The target is L-dopachrome isomerase from Clostridia.

Target sequence: MPYINLKTTKKVSDEKCEAIKTAFGKAIETFPGKTEAWLMVGIDDGARLWFKGDASSDSAIVDVELLGTTTNEYAEKMTAVVCDILNRELEISPDRIYVKYREYDKWGWNGQNF

Starting nanobody, numbered sequentially along the chain: QVQLQESGGGLEQPGGSLRLSCATSGVDFTVVGMGWYRQAPGKQRELVATFAFYRDPEYADFVEGRFTISRDNAKNTVYLQMNGLRPEDTAVYYCHARVFVRGRRGAFDYWGQGTQVTVSS

Co-folded model of the target and the binder:
Amino acid sequence: MPYINLKTTKKVSDEKCEAIKTAFGKAIETFPGKTEAWLMVGIDDGARLWFKGDASSDSAIVDVELLGTTTNEYAEKMTAVVCDILNRELEISPDRIYVKYREYDKWGWNGQNF
Amino acid sequence: QVQLQESGGGLEQPGGSLRLSCATSGVDFTVVGMGWYRQAPGKQRELVATFAFYRDPEYADFVEGRFTISRDNAKNTVYLQMNGLRPEDTAVYYCHARVFVRGRRGAFDYWGQGTQVTVSS
């Protein structure tokens, strides 16, 4: 059960939102046992973000949240994939992209926990 | 550093087949895309097929369904199966990889040395 949230300074068109949602659906497969079937994607565009005290260039922060555990190896692969997606789709420089990971041991769905 | 090694080129008849291979090697990098480009004498290097991690393979229009790109993640290897070869496919074929390298900013493009494909009767 994964969740990916993109927050970015960039204004993202509906077409690009669809492209990013689809790309994140493939990208989540970096983690064994994760598929788009249980993935939720959020996109917060046009956000007020400063990185290194600067907002003159676009930036992004991505939260990747997982039920269960992962390794640094898988997370680092995911970081590279996410950076590539945002660079290609939104032209955001990878050196202005943070990707964060959080593991959860409890996750609810349909009125119950997994 | 990242190194790319192509193989599988050669001489073939029109209508024949070849299979190109490209293996990546090195440490402290992550591959996010791989592909094949080609360059005929006097022409610019052009895309043949690309395989990005998050997308289905993309092919140049001139491929017309004749070539198939595939990837063996366990071996860090990409393949190009070339069927229905034509004289106009004659070119040097280059493997390409897009990578992030630990300790460096941004993505980088790496190229192989190239493998010659010649199609003639």
């Amino acid at each position: 059960m994964p969740y990916i949230n993109l927050k970015t300074t960039k204004k993202v068109s509906d077409e690009k939102c669809e492209a990013i949602k689809t790309a994140f659906g493939k990208a989540i497969e970096t983690f064994p046992g994760k598929t788009e079937a249980w993935l939720m994607v959020g996109i917060d565009d046009g956000a007020r973000l400063w990185f290194k005290g600067d907002a003159s260039s676009d930036s992004a922060i991505v939260d990747v949240e997982l039920l269960g555990t992962t390794t640094n190896e898988y997370a680092e692969k995911m970081t590279a994939v996410v950076c590539d997606i945002l660079n290609r789709e939104l032209e955001i420089s990878p050196d202005r992209i943070y990707v964060k990971y959080r593991e959860y041991d409890k996750w609810g769905w349909n009125g119950q926990n997994f | 550093q990242v190194q790319l090694q192509e193989s599988g080129g050669g001489l073939e008849q029109p209508g024949g087949s070849l299979r190109l291979s490209c293996a990546t090697s090195g440490v402290d990098f992550t591959v996010v895309g791989m592909g094949w480009y080609r360059q005929a004498p006097g022409k610019q290097r052009e895309l043949v097929a690309t395989f990005a991690f998050y997308r289905d393979p993309e092919y140049a229009d001139f491929v017309e369904g004749r070539f198939t790109i595939s990837r063996d993640n366990a071996k860090n290897t990409v393949y190009l199966q070339m069927n229905g070869l034509r004289p106009e496919d004659t070119a040097v074929y280059y493997c390409h990889a897009r990578v992030f390298v630990r300790g460096r900013r941004g993505a980088f493009d790496y190229w192989g040395q190239g493998t010659q494909v010649t199609v003639s009767s």

Every structure and outcome here comes from computational prediction, and none has been confirmed by experiment.

## Mutant 1: positions 54 and 105

With p.Tyr54Arg in CDR2 and p.Arg105Tyr in CDR3, the nanobody underperforms the starting design in silico by a wide margin. No reliable binding mode emerges, so the start remains the working design.

Tyr54 normally rests against the target's Ala23, Ile85 and Arg88, while Arg105 forms a salt bridge with its Asp95. The mutant gives up that charge pair and puts a positive side chain where a ring met nonpolar residues and another arginine. Either change could be costly.

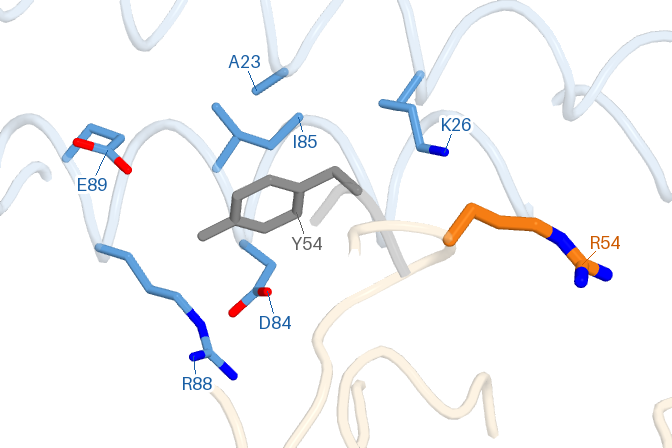
The p.Tyr54Arg site near Ala23, Ile85 and Arg88, with the old side chain gray, the new one orange and target residues blue. In every panel, a dashed line is a polar contact in that particular model; a bond that most other predictions lack is treated as absent in the text.

## Mutant 2: positions 54 and 100

Pairing p.Tyr54Glu with p.Phe100Leu in CDR3 also underperforms badly in silico, leaving the complex unresolved.

The binder's Phe100 spreads its ring across target residues Ala80, Cys83, Asp84 and Pro94. Leucine is still hydrophobic but may cover less of that patch, and a charged glutamate seems a poor fit beside the target's Ala23 and Ile85.

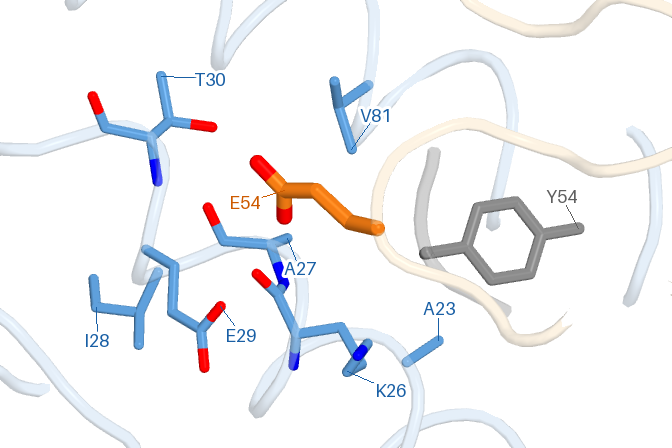
The p.Tyr54Glu mutation overlaid on the earlier pose, with target Ala23, Lys26 and Ala27.

## Mutant 3: positions 30 and 55

Combining p.Thr30Ile in CDR1 with p.Arg55Tyr in CDR2 gives a mutant that outperforms the working design in silico. Both mutations are carried forward.

Ile30 keeps threonine's contacts with the target's Lys77 and Ala80 and adds Glu76. Tyr55 trades a salt bridge to the target's Glu89 for a hydrogen bond, and also reaches Ala23. Next door, Tyr54 gains hydrogen bonds to target Asp84 and Arg88. Broader coverage of the target's helices plausibly explains the gain, though neither mutation can be credited alone.

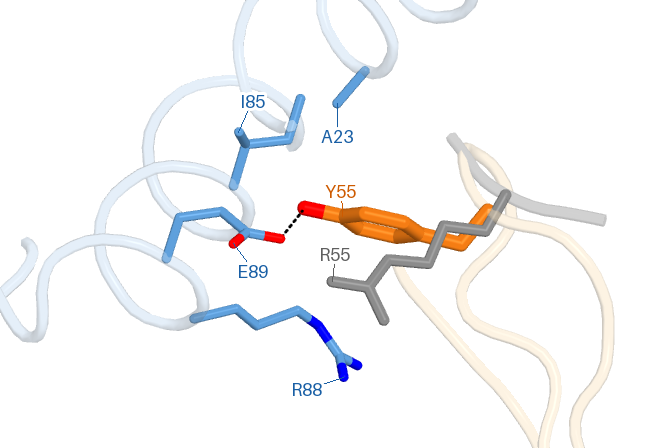
The p.Arg55Tyr mutation with target Ala23, Ile85, Arg88 and Glu89.

## Mutant 4: positions 54 and 100

The mutant carrying p.Tyr54Asn and p.Phe100His underperforms severely in silico and cannot be placed on the target with confidence.

Asparagine can hydrogen bond, but offers little of the nonpolar surface that Tyr54 presents to the target's Ala23, Val81 and Ile85. Histidine keeps a ring at binder position 100, though a smaller, more polar one. Both mutations probably weaken hydrophobic contact.

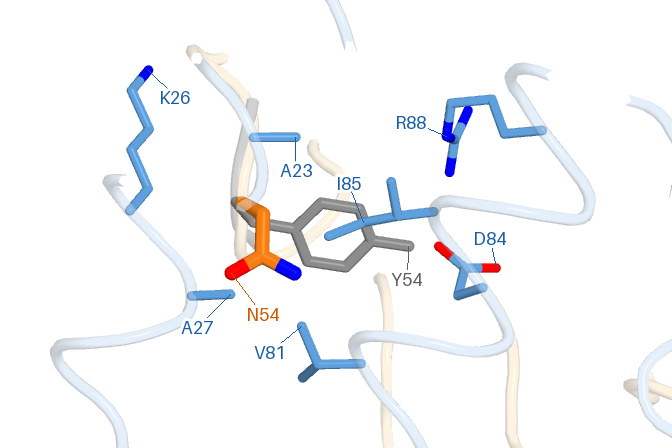
The p.Tyr54Asn mutation with target Ala23, Val81, Asp84, Ile85 and Arg88.

## Mutant 5: positions 55 and 105

Reverting one residue with p.Tyr55Arg while adding p.Arg105Pro underperforms in silico.

The restored Arg55 does not recover its salt bridge with the target's Glu89. It sits instead near target Arg88, a like charge, and tyrosine's contact with Ala23 is gone. Pro105 makes no lasting contact where arginine touched the target's Asp95. Repulsion and lost contact may both contribute.

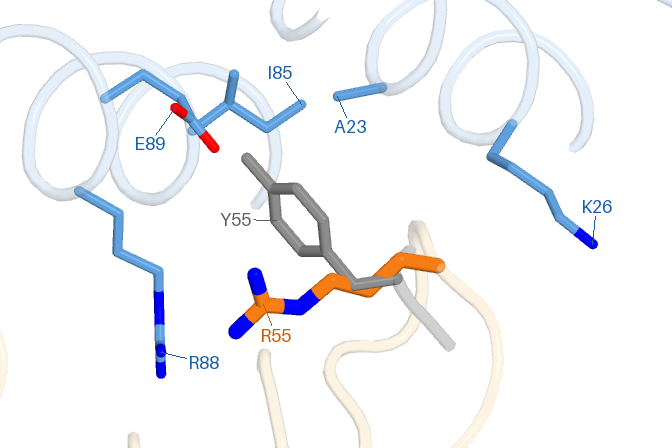
The p.Tyr55Arg mutation with target Ala23, Arg88 and Glu89.

## Mutant 6: positions 54 and 55

Two neighboring mutations, p.Tyr54Asp and p.Tyr55Trp, together underperform the working design in silico.

Asp54 holds none of tyrosine's contacts. Trp55 leaves the target's Ala23 and Glu89 to lean on and hydrogen bond with its Glu29, while the binder's Phe53 picks up target Val81 and Ile85. CDR2 appears to settle differently, and its new contacts seemingly fail to repay the old ones.

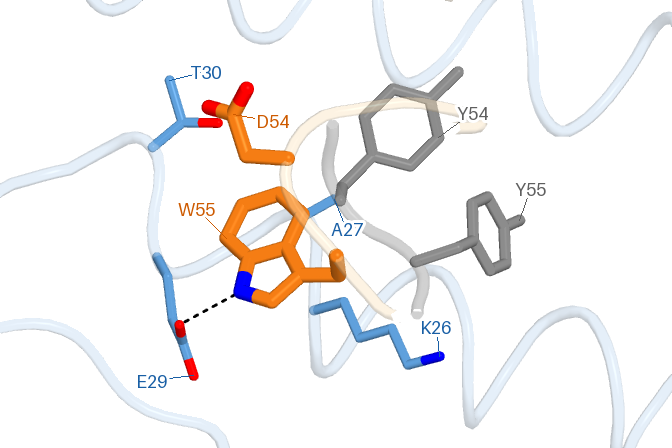
The p.Tyr54Asp and p.Tyr55Trp mutations with target Lys26, Ala27 and Glu29.

## Mutant 7: positions 54 and 55

At the same sites, p.Tyr54Arg and p.Tyr55His underperform heavily in silico, with no dependable pose.

Arginine again brings charge to the largely nonpolar patch at the target's Ala23, Val81 and Ile85. Histidine is shorter than tyrosine and may be unable to span from target Ala23 to Glu89.

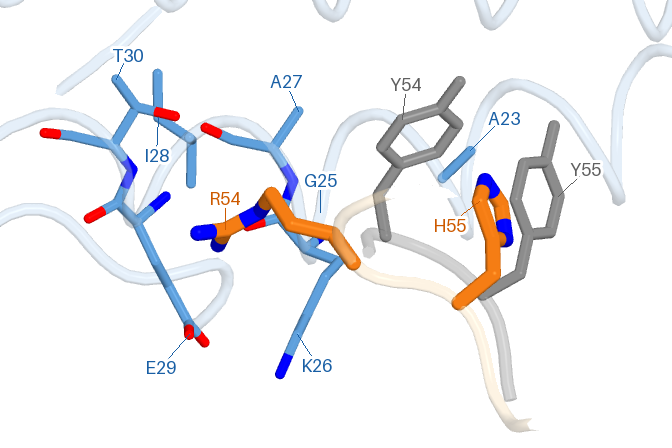
The p.Tyr54Arg and p.Tyr55His mutations overlaid on the earlier pose, with target Ala23, Lys26 and Glu29.

## Mutant 8: positions 52 and 54

Introducing p.Ala52Glu and p.Tyr54Gln into CDR2 makes the nanobody underperform by a large margin in silico. Its placement becomes uncertain.

Ala52 has no consistent target contact to lose, although glutamate adds bulk and charge there. Glutamine is another polar replacement for Tyr54, and so far every such replacement has come with a setback, always alongside a second mutation.

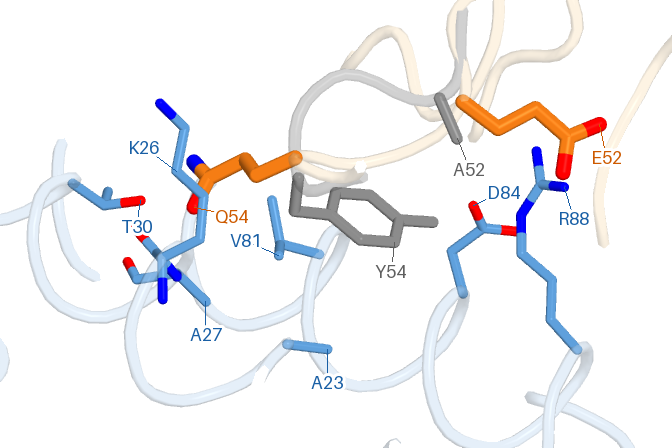
The p.Ala52Glu and p.Tyr54Gln mutations overlaid on the earlier pose, with target Ala23, Asp84 and Arg88.

## Mutant 9: positions 54 and 108

With p.Tyr54Pro in CDR2 and p.Phe108Leu in CDR3, the nanobody outperforms in silico and becomes the new working design.

Pro54 gives up tyrosine's hydrogen bonds but nestles against the target's Ala23, Lys26 and Ile85. The binder's Phe53 gains contacts with target Lys26, Ala27 and Val81, and its Arg98 no longer sits close to the like charge of target Arg88. Position 54 evidently does not need an aromatic ring: a compact, nonpolar proline may shape the loop so that its neighbor fits better. Residue 108 makes no sustained contact before or after, but an indirect contribution cannot be excluded.

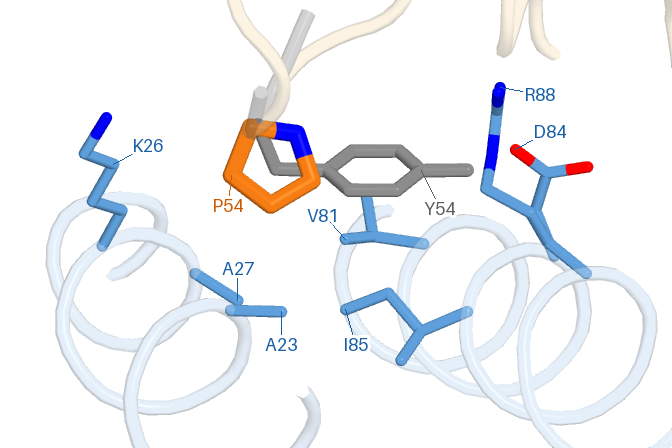
The p.Tyr54Pro mutation with target Ala23, Lys26 and Ile85.

## Mutant 10: positions 30 and 54

The combination of p.Ile30Leu and p.Pro54Ile underperforms the new working design in silico.

Leu30 touches the same target residues as isoleucine. Ile54 keeps the target's Ala23 and Ile85 and swaps Lys26 for Val81, but the neighbors suffer: Phe53 loses target Lys26 and Ala27, and Tyr55 loses Ile85. The binder's Arg98 also returns to the vicinity of target Arg88. This suggests that proline offers loop geometry as well as hydrophobicity.

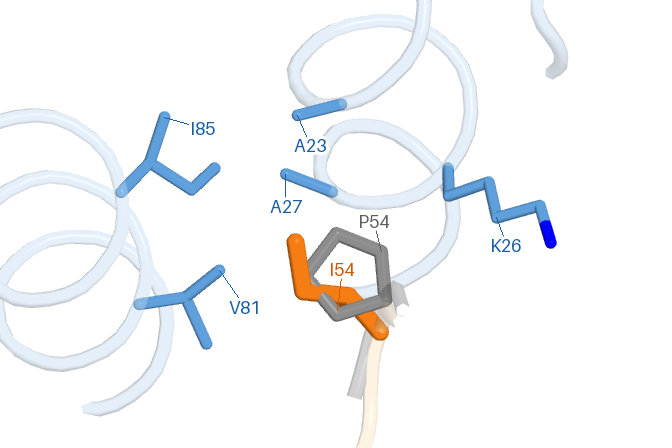
The p.Pro54Ile mutation with target Ala23, Lys26, Val81 and Ile85.

## Mutant 11: positions 32 and 55

Putting p.Val32Gln in CDR1 alongside p.Tyr55Arg underperforms sharply in silico, and no credible complex is predicted.

Val32 sits against the target's Ala80 and Asp84, where a longer, polar glutamine may not fit. Tyr55 now lies along target Ala23, Ile85, Arg88 and Glu89, so arginine would sacrifice a well-seated ring and risk repulsion from Arg88.

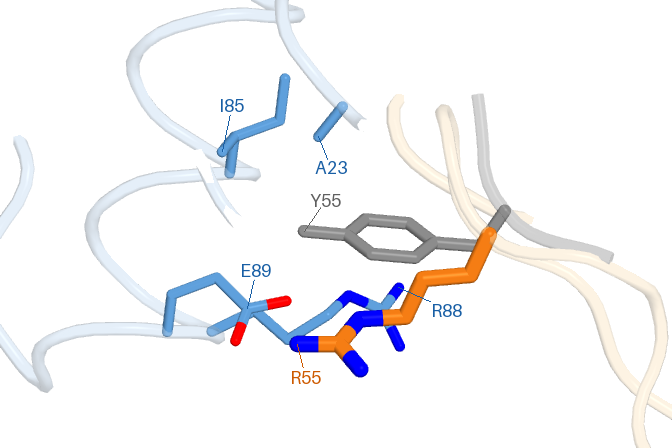
The p.Tyr55Arg mutation overlaid on the earlier pose, with target Ile85, Arg88 and Glu89.

## Mutant 12: positions 30 and 100

Together, p.Ile30Asp and p.Phe100Val underperform greatly in silico.

Asp30 retains only the contact with target Lys77 and lands near the like-charged Glu73. Val100 abandons the target's Ala80, Cys83 and Pro94 for Glu76 and Lys77. The binder's Val32 also moves off its usual partners, and Arg98 loses its hydrogen bond to target Asn87. The nanobody seems to slide without these two hydrophobic anchors, and a new salt bridge from its Glu58 to target Arg88 does not rescue it.

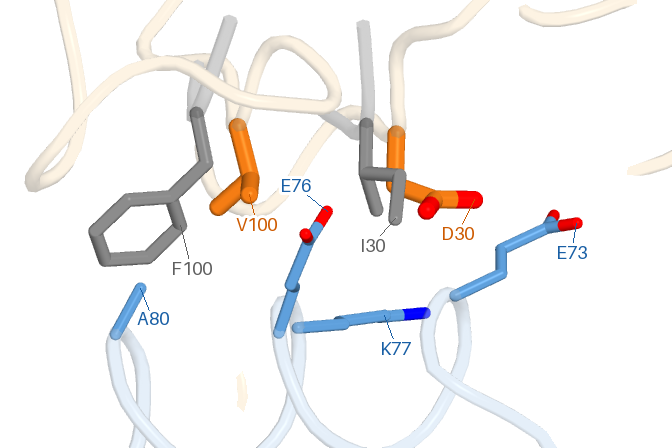
The p.Ile30Asp and p.Phe100Val mutations with target Glu73, Glu76, Lys77 and Ala80.

## Mutant 13: positions 53 and 98

A mutant with p.Phe53Tyr in CDR2 and p.Arg98Gln in CDR3 underperforms drastically in silico, without a trustworthy pose.

Arg98 forms a salt bridge with the target's Asp84 and a hydrogen bond with Asn87, and neutral glutamine cannot supply the charge. Tyrosine adds only a hydroxyl to Phe53, but that may be unwelcome against target Ala27 and Val81.

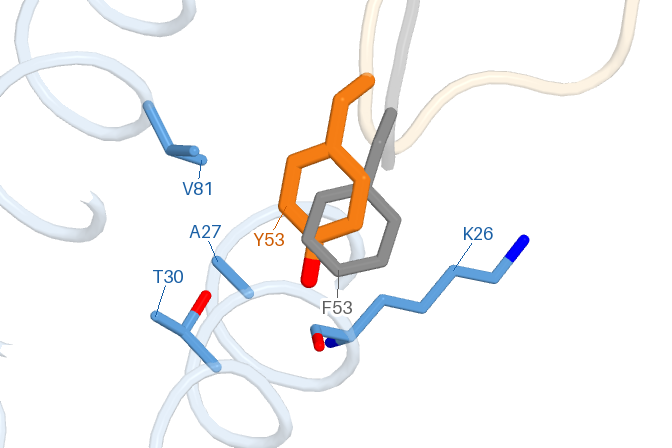
The p.Phe53Tyr mutation overlaid on the earlier pose, with target Lys26, Ala27 and Val81.

## Mutant 14: positions 53 and 100

In silico, p.Phe53Gln with p.Phe100Gly underperforms by a long way, and the binding mode is left undetermined.

Two binder rings disappear at once. Glutamine offers a polar group to the target's Ala27 and Val81, while glycine has no side chain to cover Ala80, Cys83 and Pro94. Lost nonpolar contact is the likely cause.

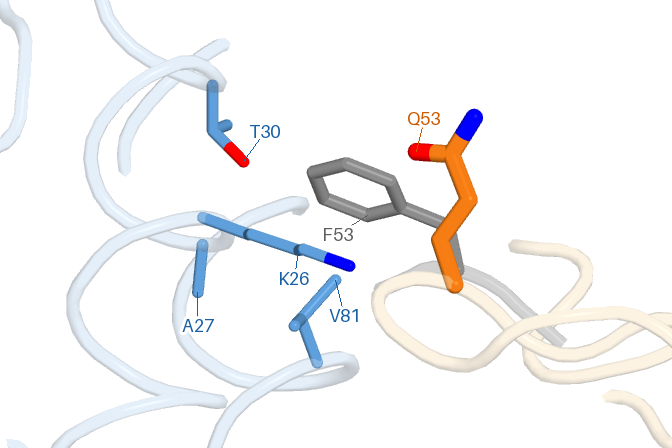
The p.Phe53Gln mutation overlaid on the earlier pose, with target Lys26, Ala27 and Val81.

## Mutant 15: positions 52 and 55

When p.Ala52Glu is paired with p.Tyr55Phe, the result underperforms in silico.

Ala52 only grazes the target's Asp84 and Arg88. Glu52 forms a salt bridge with Arg88, as does the binder's Glu58, but it also presses against the negatively charged Asp84. Phe55 preserves most of tyrosine's contacts while losing target Ala23 and, having no hydroxyl, the hydrogen bond to Glu89. The added salt bridges apparently do not offset these costs.

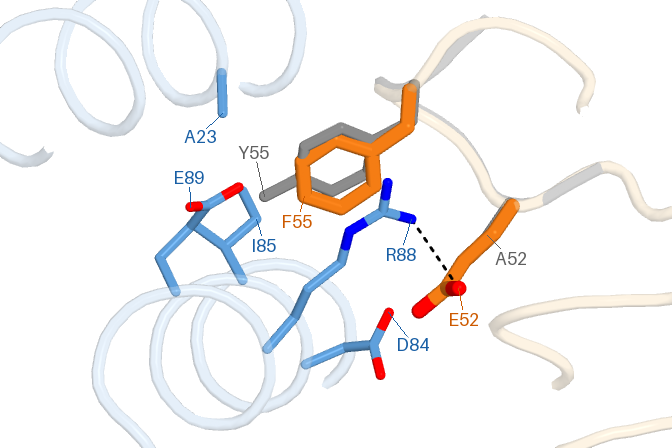
The p.Ala52Glu and p.Tyr55Phe mutations with target Asp84, Arg88 and Glu89.

## Mutant 16: positions 32 and 55

The pair p.Val32Tyr and p.Tyr55Glu underperforms steeply in silico and yields no convincing arrangement on the target.

Tyrosine may be too bulky for the spot Val32 occupies beside the target's Ala80 and Asp84. At binder position 55, glutamate removes the ring and would face another acid, target Glu89.

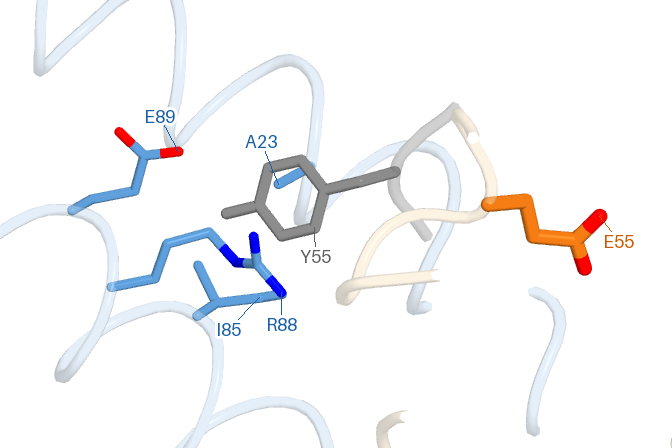
The p.Tyr55Glu mutation overlaid on the earlier pose, with target Ile85, Arg88 and Glu89.

## Mutant 17: positions 54 and 98

With p.Pro54Glu and p.Arg98Ala, the nanobody far underperforms the working design in silico, and its position is poorly defined.

Glutamate removes proline's backbone constraint and brings charge toward the target's Ala23 and Ile85. Alanine can reproduce neither of Arg98's bonds to target Asp84 and Asn87. Either loss could account for the result.

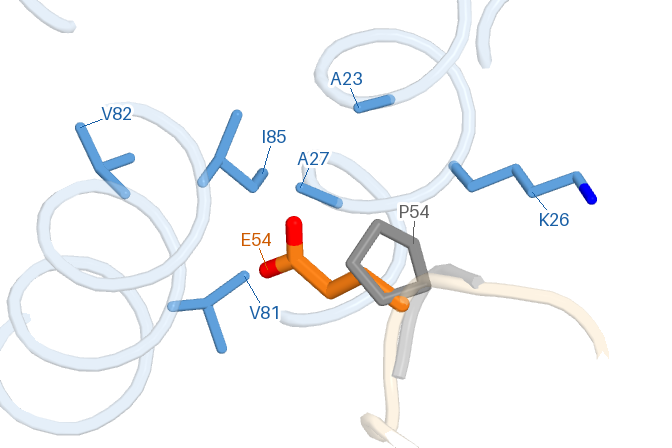
The p.Pro54Glu mutation overlaid on the earlier pose, with target Ala23, Lys26 and Ile85.

## Mutant 18: positions 30 and 98

Combining p.Ile30His with p.Arg98Glu underperforms badly in silico, again without a reliable complex.

The charge reversal at binder position 98 would turn attraction to the target's Asp84 into repulsion. Histidine, meanwhile, may fit less snugly than Ile30 against target Glu76, Lys77 and Ala80.

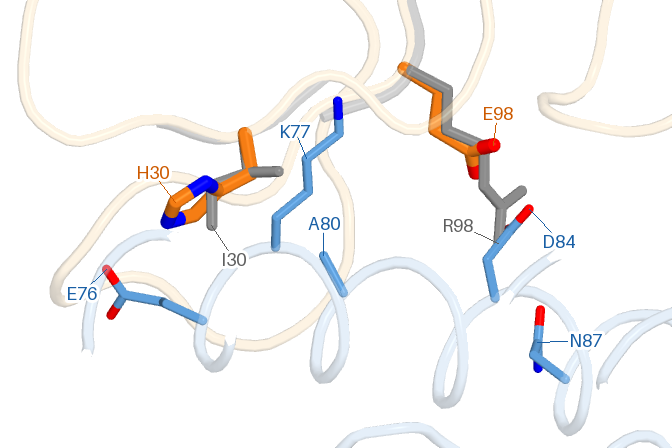
The p.Ile30His and p.Arg98Glu mutations overlaid on the earlier pose, with target Lys77, Ala80, Asp84 and Asn87.

## Mutant 19: positions 55 and 102

The mutations p.Tyr55Gly and p.Arg102Ser, the latter in CDR3, underperform severely in silico and leave the pose unsettled.

Glycine strips away Tyr55's ring and its hydrogen bond to the target's Glu89. Serine is short and neutral, so it cannot replace Arg102's salt bridge with target Glu76. How much each loss matters remains unknown.

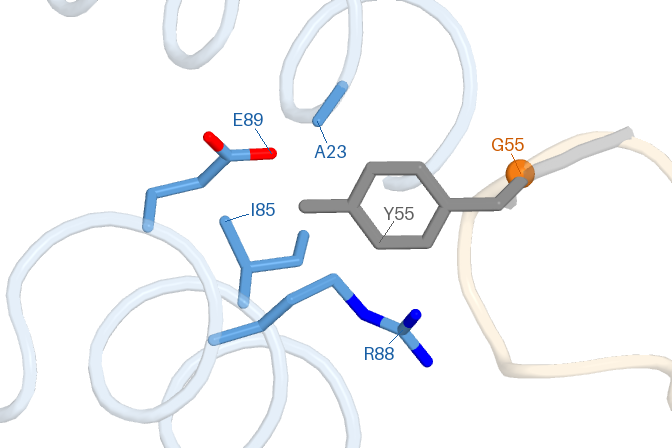
The p.Tyr55Gly mutation overlaid on the earlier pose, with target Ala23, Ile85, Arg88 and Glu89.

## What this target wants

The best design is mutant 9, carrying p.Thr30Ile, p.Tyr54Pro, p.Arg55Tyr and p.Phe108Leu. It far outperforms the starting nanobody in silico, and its interface is predicted with confidence.

Final sequence: QVQLQESGGGLEQPGGSLRLSCATSGVDFIVVGMGWYRQAPGKQRELVATFAFPYDPEYADFVEGRFTISRDNAKNTVYLQMNGLRPEDTAVYYCHARVFVRGRRGALDYWGQGTQVTVSS

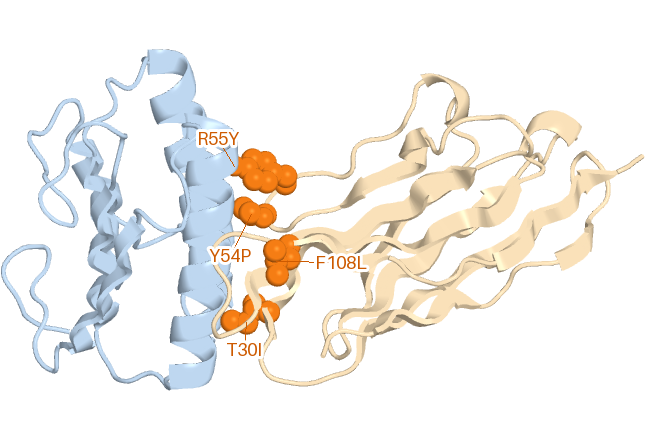
The final complex, with the target pale blue, the binder pale orange and side chains that differ from the start as orange spheres.

Because mutations always came in pairs, preferences at single positions are inferences. The predictions favor a nonpolar core laid across the target's helices. In the binder, that means isoleucine at 30 and a small valine at 32 around target Ala80, phenylalanine at 53 against Ala27 and Val81, and phenylalanine at 100 over Ala80, Cys83 and Pro94. In CDR2, they favor a compact, rigid proline at 54, followed by a tyrosine at 55 that both covers target Ile85 and hydrogen bonds to Glu89.

Around that core, the favored design matches charges: binder Arg98 with target Asp84, Arg102 with Glu76, Arg105 with Asp95, and Asp56 with Lys26.

The predictions argue against charged or small polar residues at binder position 54, shrinking Phe100, enlarging Val32 and removing Arg98's positive charge. They also discourage an acid at binder position 52 or an arginine at 55, where a possible salt bridge comes with a like charge close by.